# Substitutions in an antibody Fv modelled against acetone carboxylase

The target was acetone carboxylase, possibly a single domain of it: MSDVDVCSAKGCSAPATRALLWNNPRLHTPERRKAWLACPDHQGSLGSFLGSRGFLKDDVEHESGADHTV

The starting Fv had heavy (H:) and light (L:) chains, each numbered sequentially: VH: QVQLVQSGAEVKKPGASVKVSCKASGYNFEGEYMNWVRQATGQGLEWMGWIFPGVDDTGYAQKFQGRVTMTRNTSISTAYMELSSLRSEDTAVYYCARPLDYSSGWAFGYWGQGTTVTVSS VL: QSVLTQPPSVSAAPGQKVTISCSGSSSNIGVYYVSWYQQLPGTAPKLLIYDNNKRPSGIPDRFSGSKSGTSATLGITGLQTGDEADYYCGTNDSSDDDAYVFGGGTKLTVL

This is the structural model for those sequences.
Amino acid sequence: MSDVDVCSAKGCSAPATRALLWNNPRLHTPERRKAWLACPDHQGSLGSFLGSRGFLKDDVEHESGADHTV
Amino acid sequence: QVQLVQSGAEVKKPGASVKVSCKASGYNFEGEYMNWVRQATGQGLEWMGWIFPGVDDTGYAQKFQGRVTMTRNTSISTAYMELSSLRSEDTAVYYCARPLDYSSGWAFGYWGQGTTVTVSS
Amino acid sequence: QSVLTQPPSVSAAPGQKVTISCSGSSSNIGVYYVSWYQQLPGTAPKLLIYDNNKRPSGIPDRFSGSKSGTSATLGITGLQTGDEADYYCGTNDSSDDDAYVFGGGTKLTVL
């Protein structure tokens, strides 16, 4: 049952409240957006992982069922 | 040094499933994509999909969607590829492969030794 | 059939030069970096070229890569009998959710 979107961090089942929008320019066209979902506890760590690689493009509010991908 | 060591050969009947393992060492397992590629005897390379072990994130080639599942156990740095509803056409060598680094895309610089899966009745 | 087209075979004498082509489209080679792989008989593939024209550590400079438009080329000079292998190009394809695709492969014979 996937009525609650959960955090993407390893082993986490907390509800996600953020979507981290990212793009790897070696794999994706510039307009493409992939999304990792984050709970409050993991927003910083997941964001830093993507940001340190230059992949992080945006951090937006997530409501259950939203599709942020392009 | 990066090493990818795969499980041993498998013989399966049509309709069964197979799960191949790939034990990684020499790098931060959670920080790099792991890909699976297969090759039938005398044929070319066929990409199957990827998993990113640091999060539960996967992407599968359309041909295998619904039959393949890629998982991992980060505590033992091991990736898994499971293929279900096997047919004779699935007879192949299955490789795990890792990109050079996260910035190189899918330039597969590191390969496991391969696992032969034979599907016969 | 692979979306990346390679000649099925090429051959040349020791010491000579050979090129192997890889023809794709605007959804793959036209927009993504190309890699080349060598597969010696009975072994796993080995990365020869990445980012169109770069060599990983340990690959001698007699292996070269280039890309123009929707086509890529692997060049091998100073051919040795140990170069007999299958060669594959590979890249991503935006029309298939950025899935990876390999060319059909080229068997190189050194005579």
């Amino acid at each position: 049952m996937s009525d609650v979107d959960v955090c993407s961090a390893k082993g986490c089942s907390a509800p996600a409240t953020r979507a981290l929008l990212w793009n790897n320019p070696r794999l994706h066209t510039p307009e493409r957006r992939k999304a990792w979902l984050a709970c409050p506890d993991h927003q910083g760590s997941l964001g830093s992982f993507l940001g340190s690689r230059g992949f992080l493009k945006d951090d937006v509010e997530h409501e259950s069922g939203a599709d942020h991908t392009v | 040094q990066v090493q990818l060591v795969q499980s041993g050969a498998e013989v399966k009947k049509p309709g069964a499933s197979v799960k191949v393992s790939c034990k990684a060492s020499g790098y931060n397992f959670e920080g790099e994509y792991m890909n699976w590629v297969r090759q039938a005897t005398g044929q070319g390379l066929e990409w199957m999909g990827w998993i990113f072990p640091g999060v539960d994130d996967t992407g599968y080639a359309q041909k295998f969607q619904g039959r393949v599942t890629m998982t991992r156990n980060t505590s033992i740095s091991t990736a898994y590829m499971e293929l279900s509803s096997l047919r004779s056409e699935d007879t192949a060598v299955y490789y795990c492969a890792r990109p050079l680094d996260y910035s190189s895309g899918w330039a597969f610089g590191y390969w496991g030794q391969g696992t032969t899966v034979t599907v016969s009745s | 059939q692979s979306v990346l087209t390679q000649p099925p075979s090429v051959s040349a004498a020791p010491g000579q030069k050979v090129t192997i082509s890889c023809s794709g489209s605007s959804s793959n080679i036209g927009v993504y970096y190309v890699s080349w792989y060598q597969q010696l008989p009975g072994t796993a593939p080995k990365l020869l070229i990445y980012d169109n024209n770069k060599r990983p550590s340990g690959i001698p400079d007699r292996f070269s890569g280039s890309k123009s438009g929707t086509s890529a080329t692997l060049g091998i000079t100073g051919l040795q009998t140990g170069d007999e292998a299958d060669y594959y190009c590979g890249t991503n394809d935006s029309s298939d959710d950025d899935a990876y695709v390999f060319g059909g492969g080229t068997k190189l014979t050194v005579l």

Every structure, and every gain, loss or lack of change, was estimated by computation rather than measured.

## 1. H:V55T

The first mutant replaced H:Val55 in CDR-H2, whose contacts were unknown because the starting Fv could not be placed reliably on the target. The substitution was predicted to be harmful. The mutant's placement was also uncertain, leaving no structural explanation.

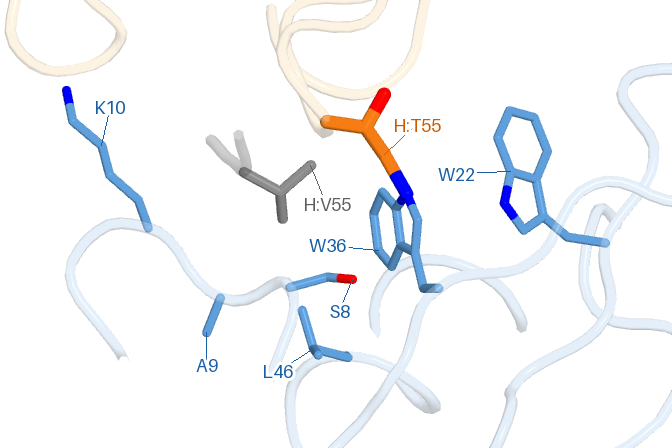
H:V55T, with the old side chain in gray, the new one in orange, and target residues including Ser8, Trp36 and Leu46 in blue. Dashes in these pictures mark polar contacts in a single prediction; the description keeps to bonds found in a majority of the models.

## 2. H:S103L

H:Ser103, in CDR-H3, likewise had no assignable partners. Leucine was predicted to be harmless but no improvement, and was not kept. Its backbone hydrogen-bonded to target Arg26 (target residues carry no prefix), an interaction that requires no particular side chain.

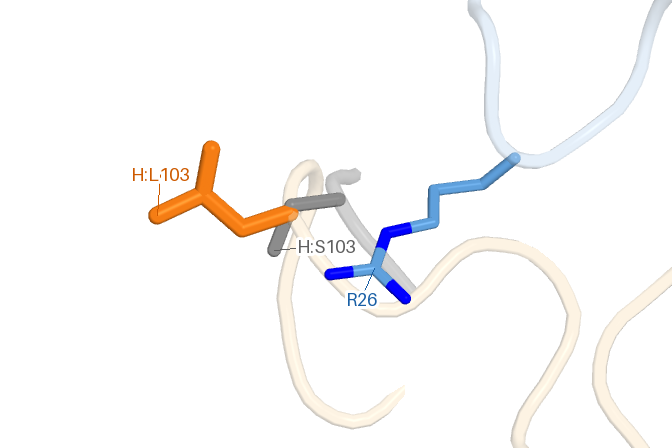
H:S103L beside target Arg26.

## 3. H:G54Y

Tyrosine replaced H:Gly54 in CDR-H2, another residue with unresolved contacts. This substitution was expected to help greatly, and the mutant became the parent sequence. H:Tyr54 lay against Trp36, Leu46 and Phe49. Its ring probably anchored the loop by covering a hydrophobic patch that glycine, lacking a side chain, could not.

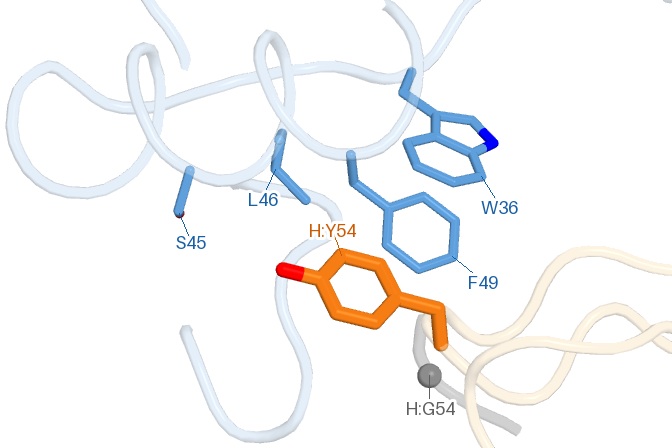
H:G54Y with target Trp36, Ser45, Leu46 and Phe49.

## 4. H:E30W

In the new parent sequence, H:Glu30 of CDR-H1 formed a salt bridge with Lys10. The predicted effect of tryptophan was neutral, so glutamate stayed. The indole rested on Phe49 instead, suggesting that nonpolar contact roughly compensated for the lost charge pair.

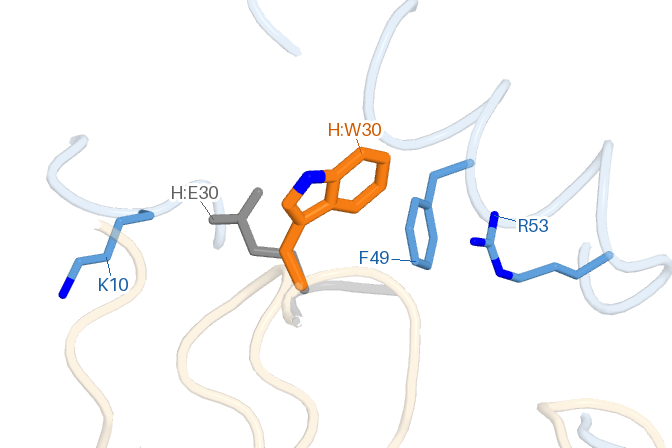
H:E30W with target Lys10, Phe49 and Arg53.

## 5. H:V55S

H:Val55, now seen to touch Ser8 and Trp36, was changed to serine. This was predicted to be very harmful. Serine retained only the Trp36 contact. Elsewhere, L:Asp98 lost its salt bridge with Arg32, while L:Asp97 reached Arg32 and Lys34 and the H:Ser103 backbone bonded to Arg26. A smaller, polar side chain probably filled valine's space poorly, although the distant shifts may also have mattered.

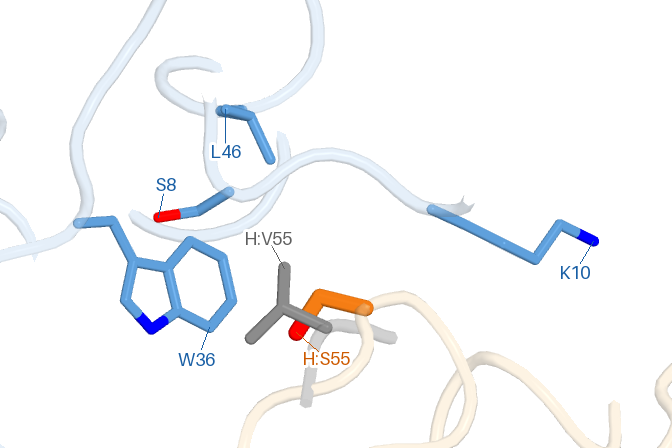
H:V55S with target Ser8, Lys10, Trp36 and Leu46.

## 6. H:V55F

Phenylalanine next took the place of the same valine beside Ser8 and Trp36. It was expected to hurt severely. No dependable binding orientation emerged, so contacts could not explain the result; the ring may have been too bulky for the site.

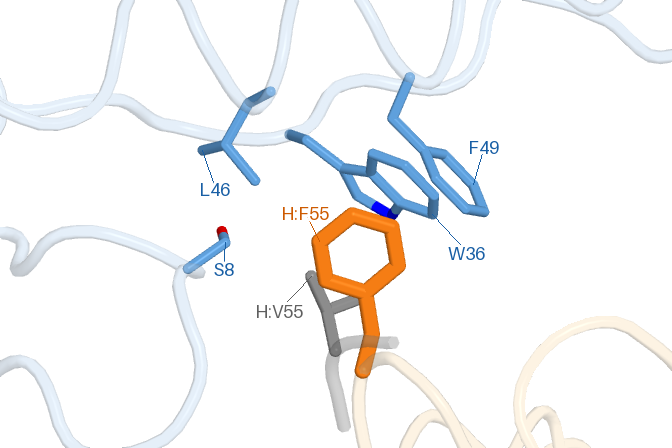
H:V55F with target Ser8, Trp36, Leu46 and Phe49.

## 7. L:D98Y

L:Asp98, in CDR-L3, touched Leu27 and His28 and formed a salt bridge with Arg32. Tyrosine was predicted to be strongly harmful. It contacted the same residues but could not pair with the arginine's charge, which suggested that the carboxylate was what mattered here.

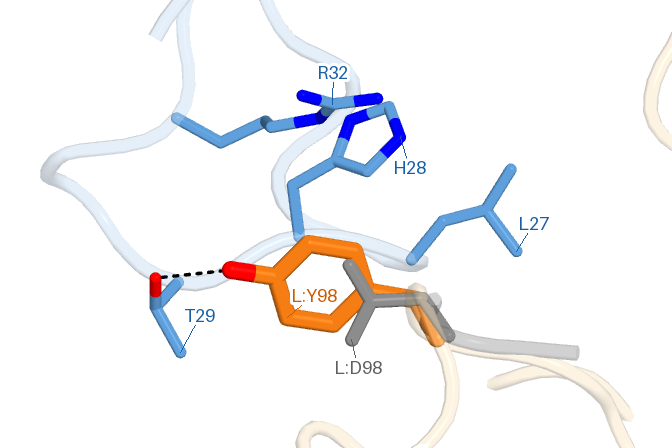
L:D98Y with target Leu27, His28, Thr29 and Arg32.

## 8. H:Y54L

Leucine replaced H:Tyr54, which covered Trp36, Leu46 and Phe49. The substitution was expected to hurt. Leucine kept those partners and added a main-chain hydrogen bond with Lys10. Other hydrogen bonds appeared with Ser8, Arg26 and His28, while that between H:Tyr33 and Asn24 disappeared. A broad ring probably suited this largely aromatic patch better than a branched aliphatic group did.

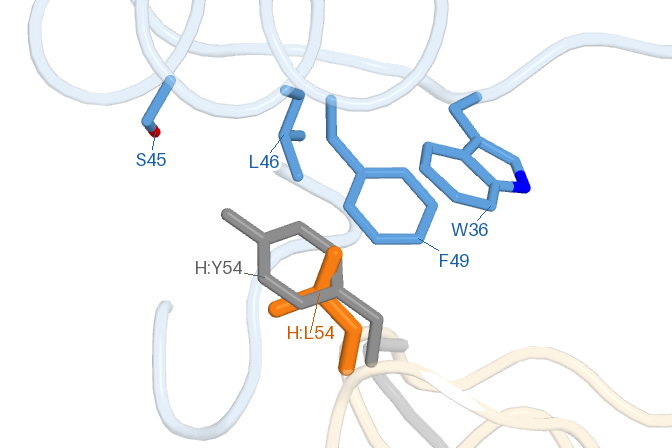
H:Y54L with target Trp36, Ser45, Leu46 and Phe49.

## 9. H:V55D

This mutant put aspartate where H:Val55 met Ser8 and Trp36. It was predicted to be highly harmful. Aspartate touched and hydrogen-bonded to Trp36 but lost Ser8. The bonds from H:Asp57 to Trp36 and H:Tyr33 to Asn24 also broke, although H:Asp57 gained Lys34 and H:Ser103 gained Arg26. Together with threonine, serine and phenylalanine, this implied that the position needed a compact, nonpolar side chain.

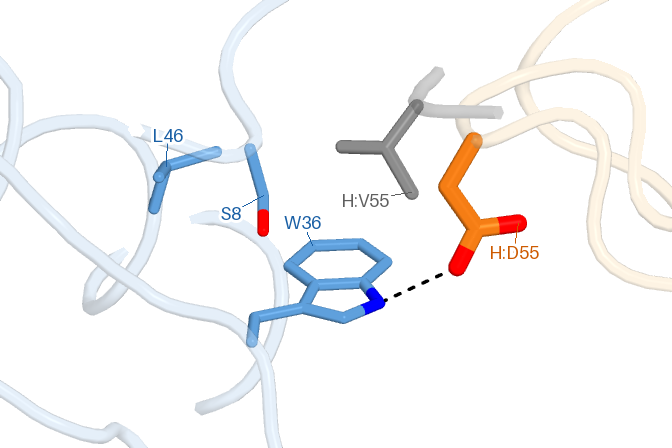
H:V55D with target Ser8, Trp36 and Leu46.

## 10. H:W50Y + H:S104V

H:Trp50 in CDR-H2 had no persistent contact with the target, and H:Ser104 in CDR-H3 only grazed Arg26. Replacing them with tyrosine and valine was predicted to be helpful, and both substitutions entered the parent sequence.

H:Tyr50 hydrogen-bonded to Lys34, whereas H:Val104 remained marginal to Arg26. In addition, H:Phe52 met Trp22, H:Asp57 formed a salt bridge with Lys34, and the H:Ser103 backbone bonded to Arg26. Better polar pairing around Lys34 was a plausible reason, but neither substitution was tested alone, so neither could be credited.

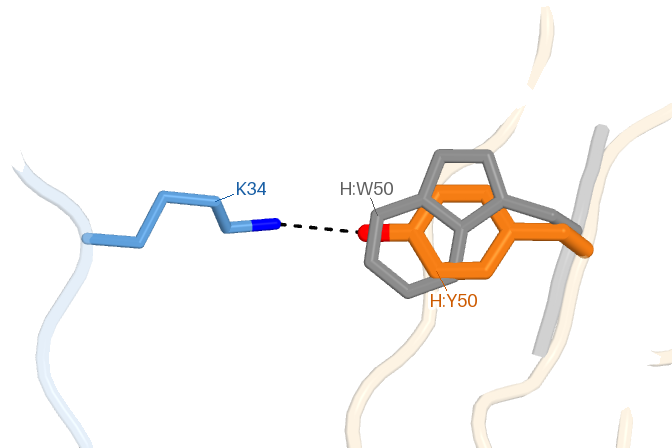
H:W50Y beside target Lys34.

## 11. L:Y33M + L:D97S

L:Tyr33 in CDR-L1 lay against Arg26, and L:Asp97 in CDR-L3 formed a salt bridge with Arg32. Their joint replacement was predicted to be harmless, without benefit, and was not carried forward. Methionine only brushed Arg26, and serine had no lasting partner. Both original contacts appeared dispensable, perhaps because other light-chain residues also engaged these arginines.

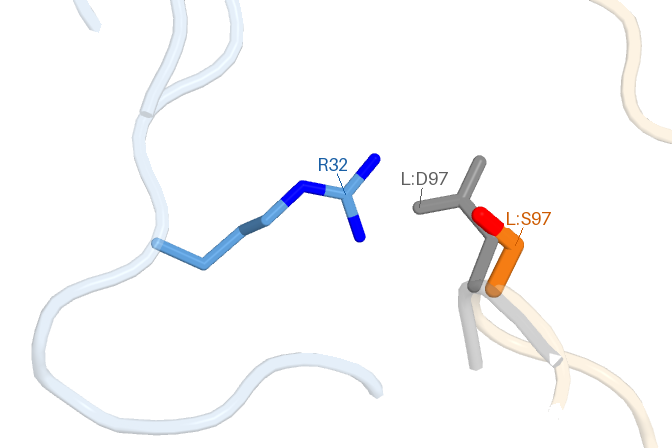
L:D97S beside target Arg32.

## 12. L:Y33W

Tryptophan was then tried in place of L:Tyr33, alongside Arg26. It was expected neither to help nor to hurt, and tyrosine remained. The larger ring also leaned on Arg26 and reached nothing new, consistent with a tolerant position.

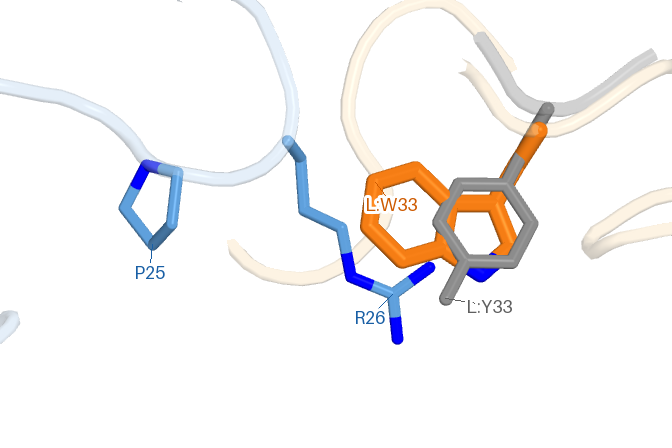
L:Y33W with target Pro25 and Arg26.

## 13. L:Y32W

The neighbouring L:Tyr32 contacted only Leu27. Tryptophan here was expected to help, and it joined the parent sequence. L:Trp32 extended across Arg26, Leu27, His28 and Thr29, so the gain probably came from the wider indole covering more of this target loop.

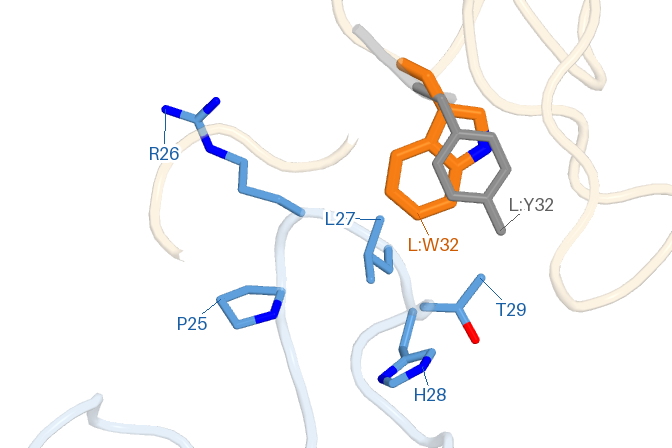
L:Y32W with the target loop from Pro25 to Thr29.

## 14. H:Y33R

H:Tyr33, in CDR-H1, hydrogen-bonded to Asn24 and rested against Leu27. Arginine was predicted to be harmful. It made neither contact and brought a positive charge close to Lys34, while H:Phe52 lost Phe55. Repulsion and these losses probably outweighed new contacts from L:Asn92 to the Leu27 backbone and from L:Asp98 to His28.

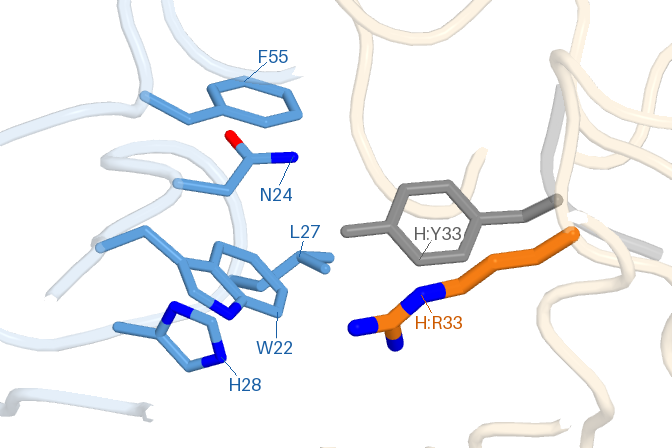
H:Y33R with target Trp22, Asn24, Leu27, His28 and Phe55.

## 15. H:F52L

H:Phe52, in CDR-H2, sat among Trp22, Trp36, Phe49 and Phe55. Leucine was predicted to be neutral, leaving the parent sequence unchanged. It retained only Trp36 and Phe49, suggesting that hydrophobic contact with these residues was sufficient.

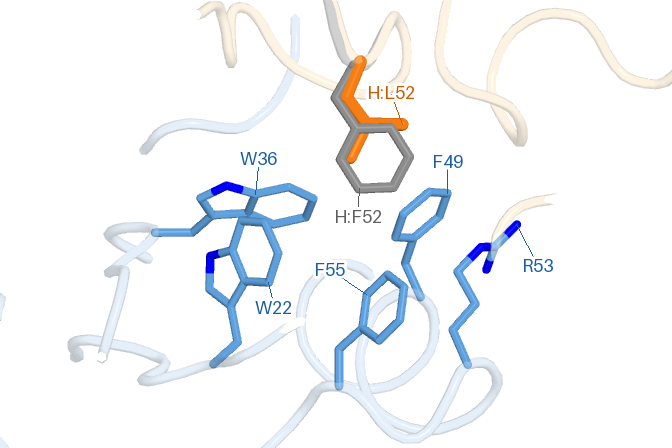
H:F52L with target Trp22, Trp36, Phe49, Arg53 and Phe55.

## The preferred design and its interface

The best design was mutant 13, carrying H:W50Y + H:G54Y + H:S104V + L:Y32W. It was predicted to be far better than the starting Fv, and its interface was modelled with confidence.

Its sequence was: VH: QVQLVQSGAEVKKPGASVKVSCKASGYNFEGEYMNWVRQATGQGLEWMGYIFPYVDDTGYAQKFQGRVTMTRNTSISTAYMELSSLRSEDTAVYYCARPLDYSVGWAFGYWGQGTTVTVSS VL: QSVLTQPPSVSAAPGQKVTISCSGSSSNIGVWYVSWYQQLPGTAPKLLIYDNNKRPSGIPDRFSGSKSGTSATLGITGLQTGDEADYYCGTNDSSDDDAYVFGGGTKLTVL

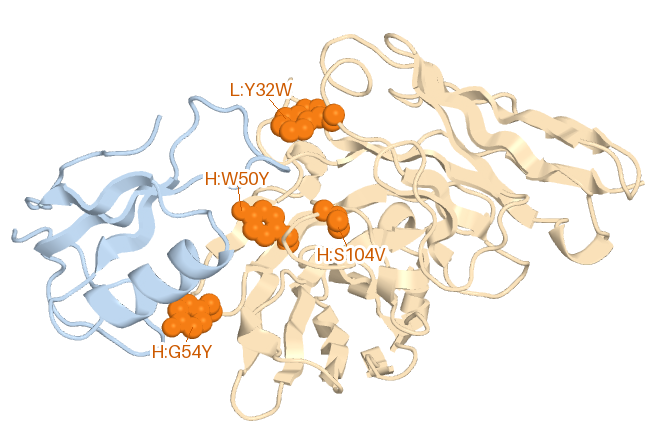
The final complex, with the target in pale blue, the binder in pale orange, and side chains differing from the start as orange spheres.

The predictions favored a hydrophobic CDR-H2 over target Trp36, Leu46 and Phe49, with an aromatic ring at H:54, a compact valine at H:55, and either phenylalanine or leucine at H:52. Along the target loop from Asn24 to Arg32, they favored tyrosine at H:33, a broad tryptophan at L:32, and an acidic residue at L:98 facing Arg32. H:Tyr50, which joined H:Asp57 at Lys34, was supported only in combination with H:Val104. Positions H:30, H:103, L:33 and L:97 tolerated the replacements tried.

The predictions argued against glycine or leucine at H:54, polar or bulky residues at H:55, trading the charge at L:98 for a ring, and a positive charge at H:33 near target Lys34.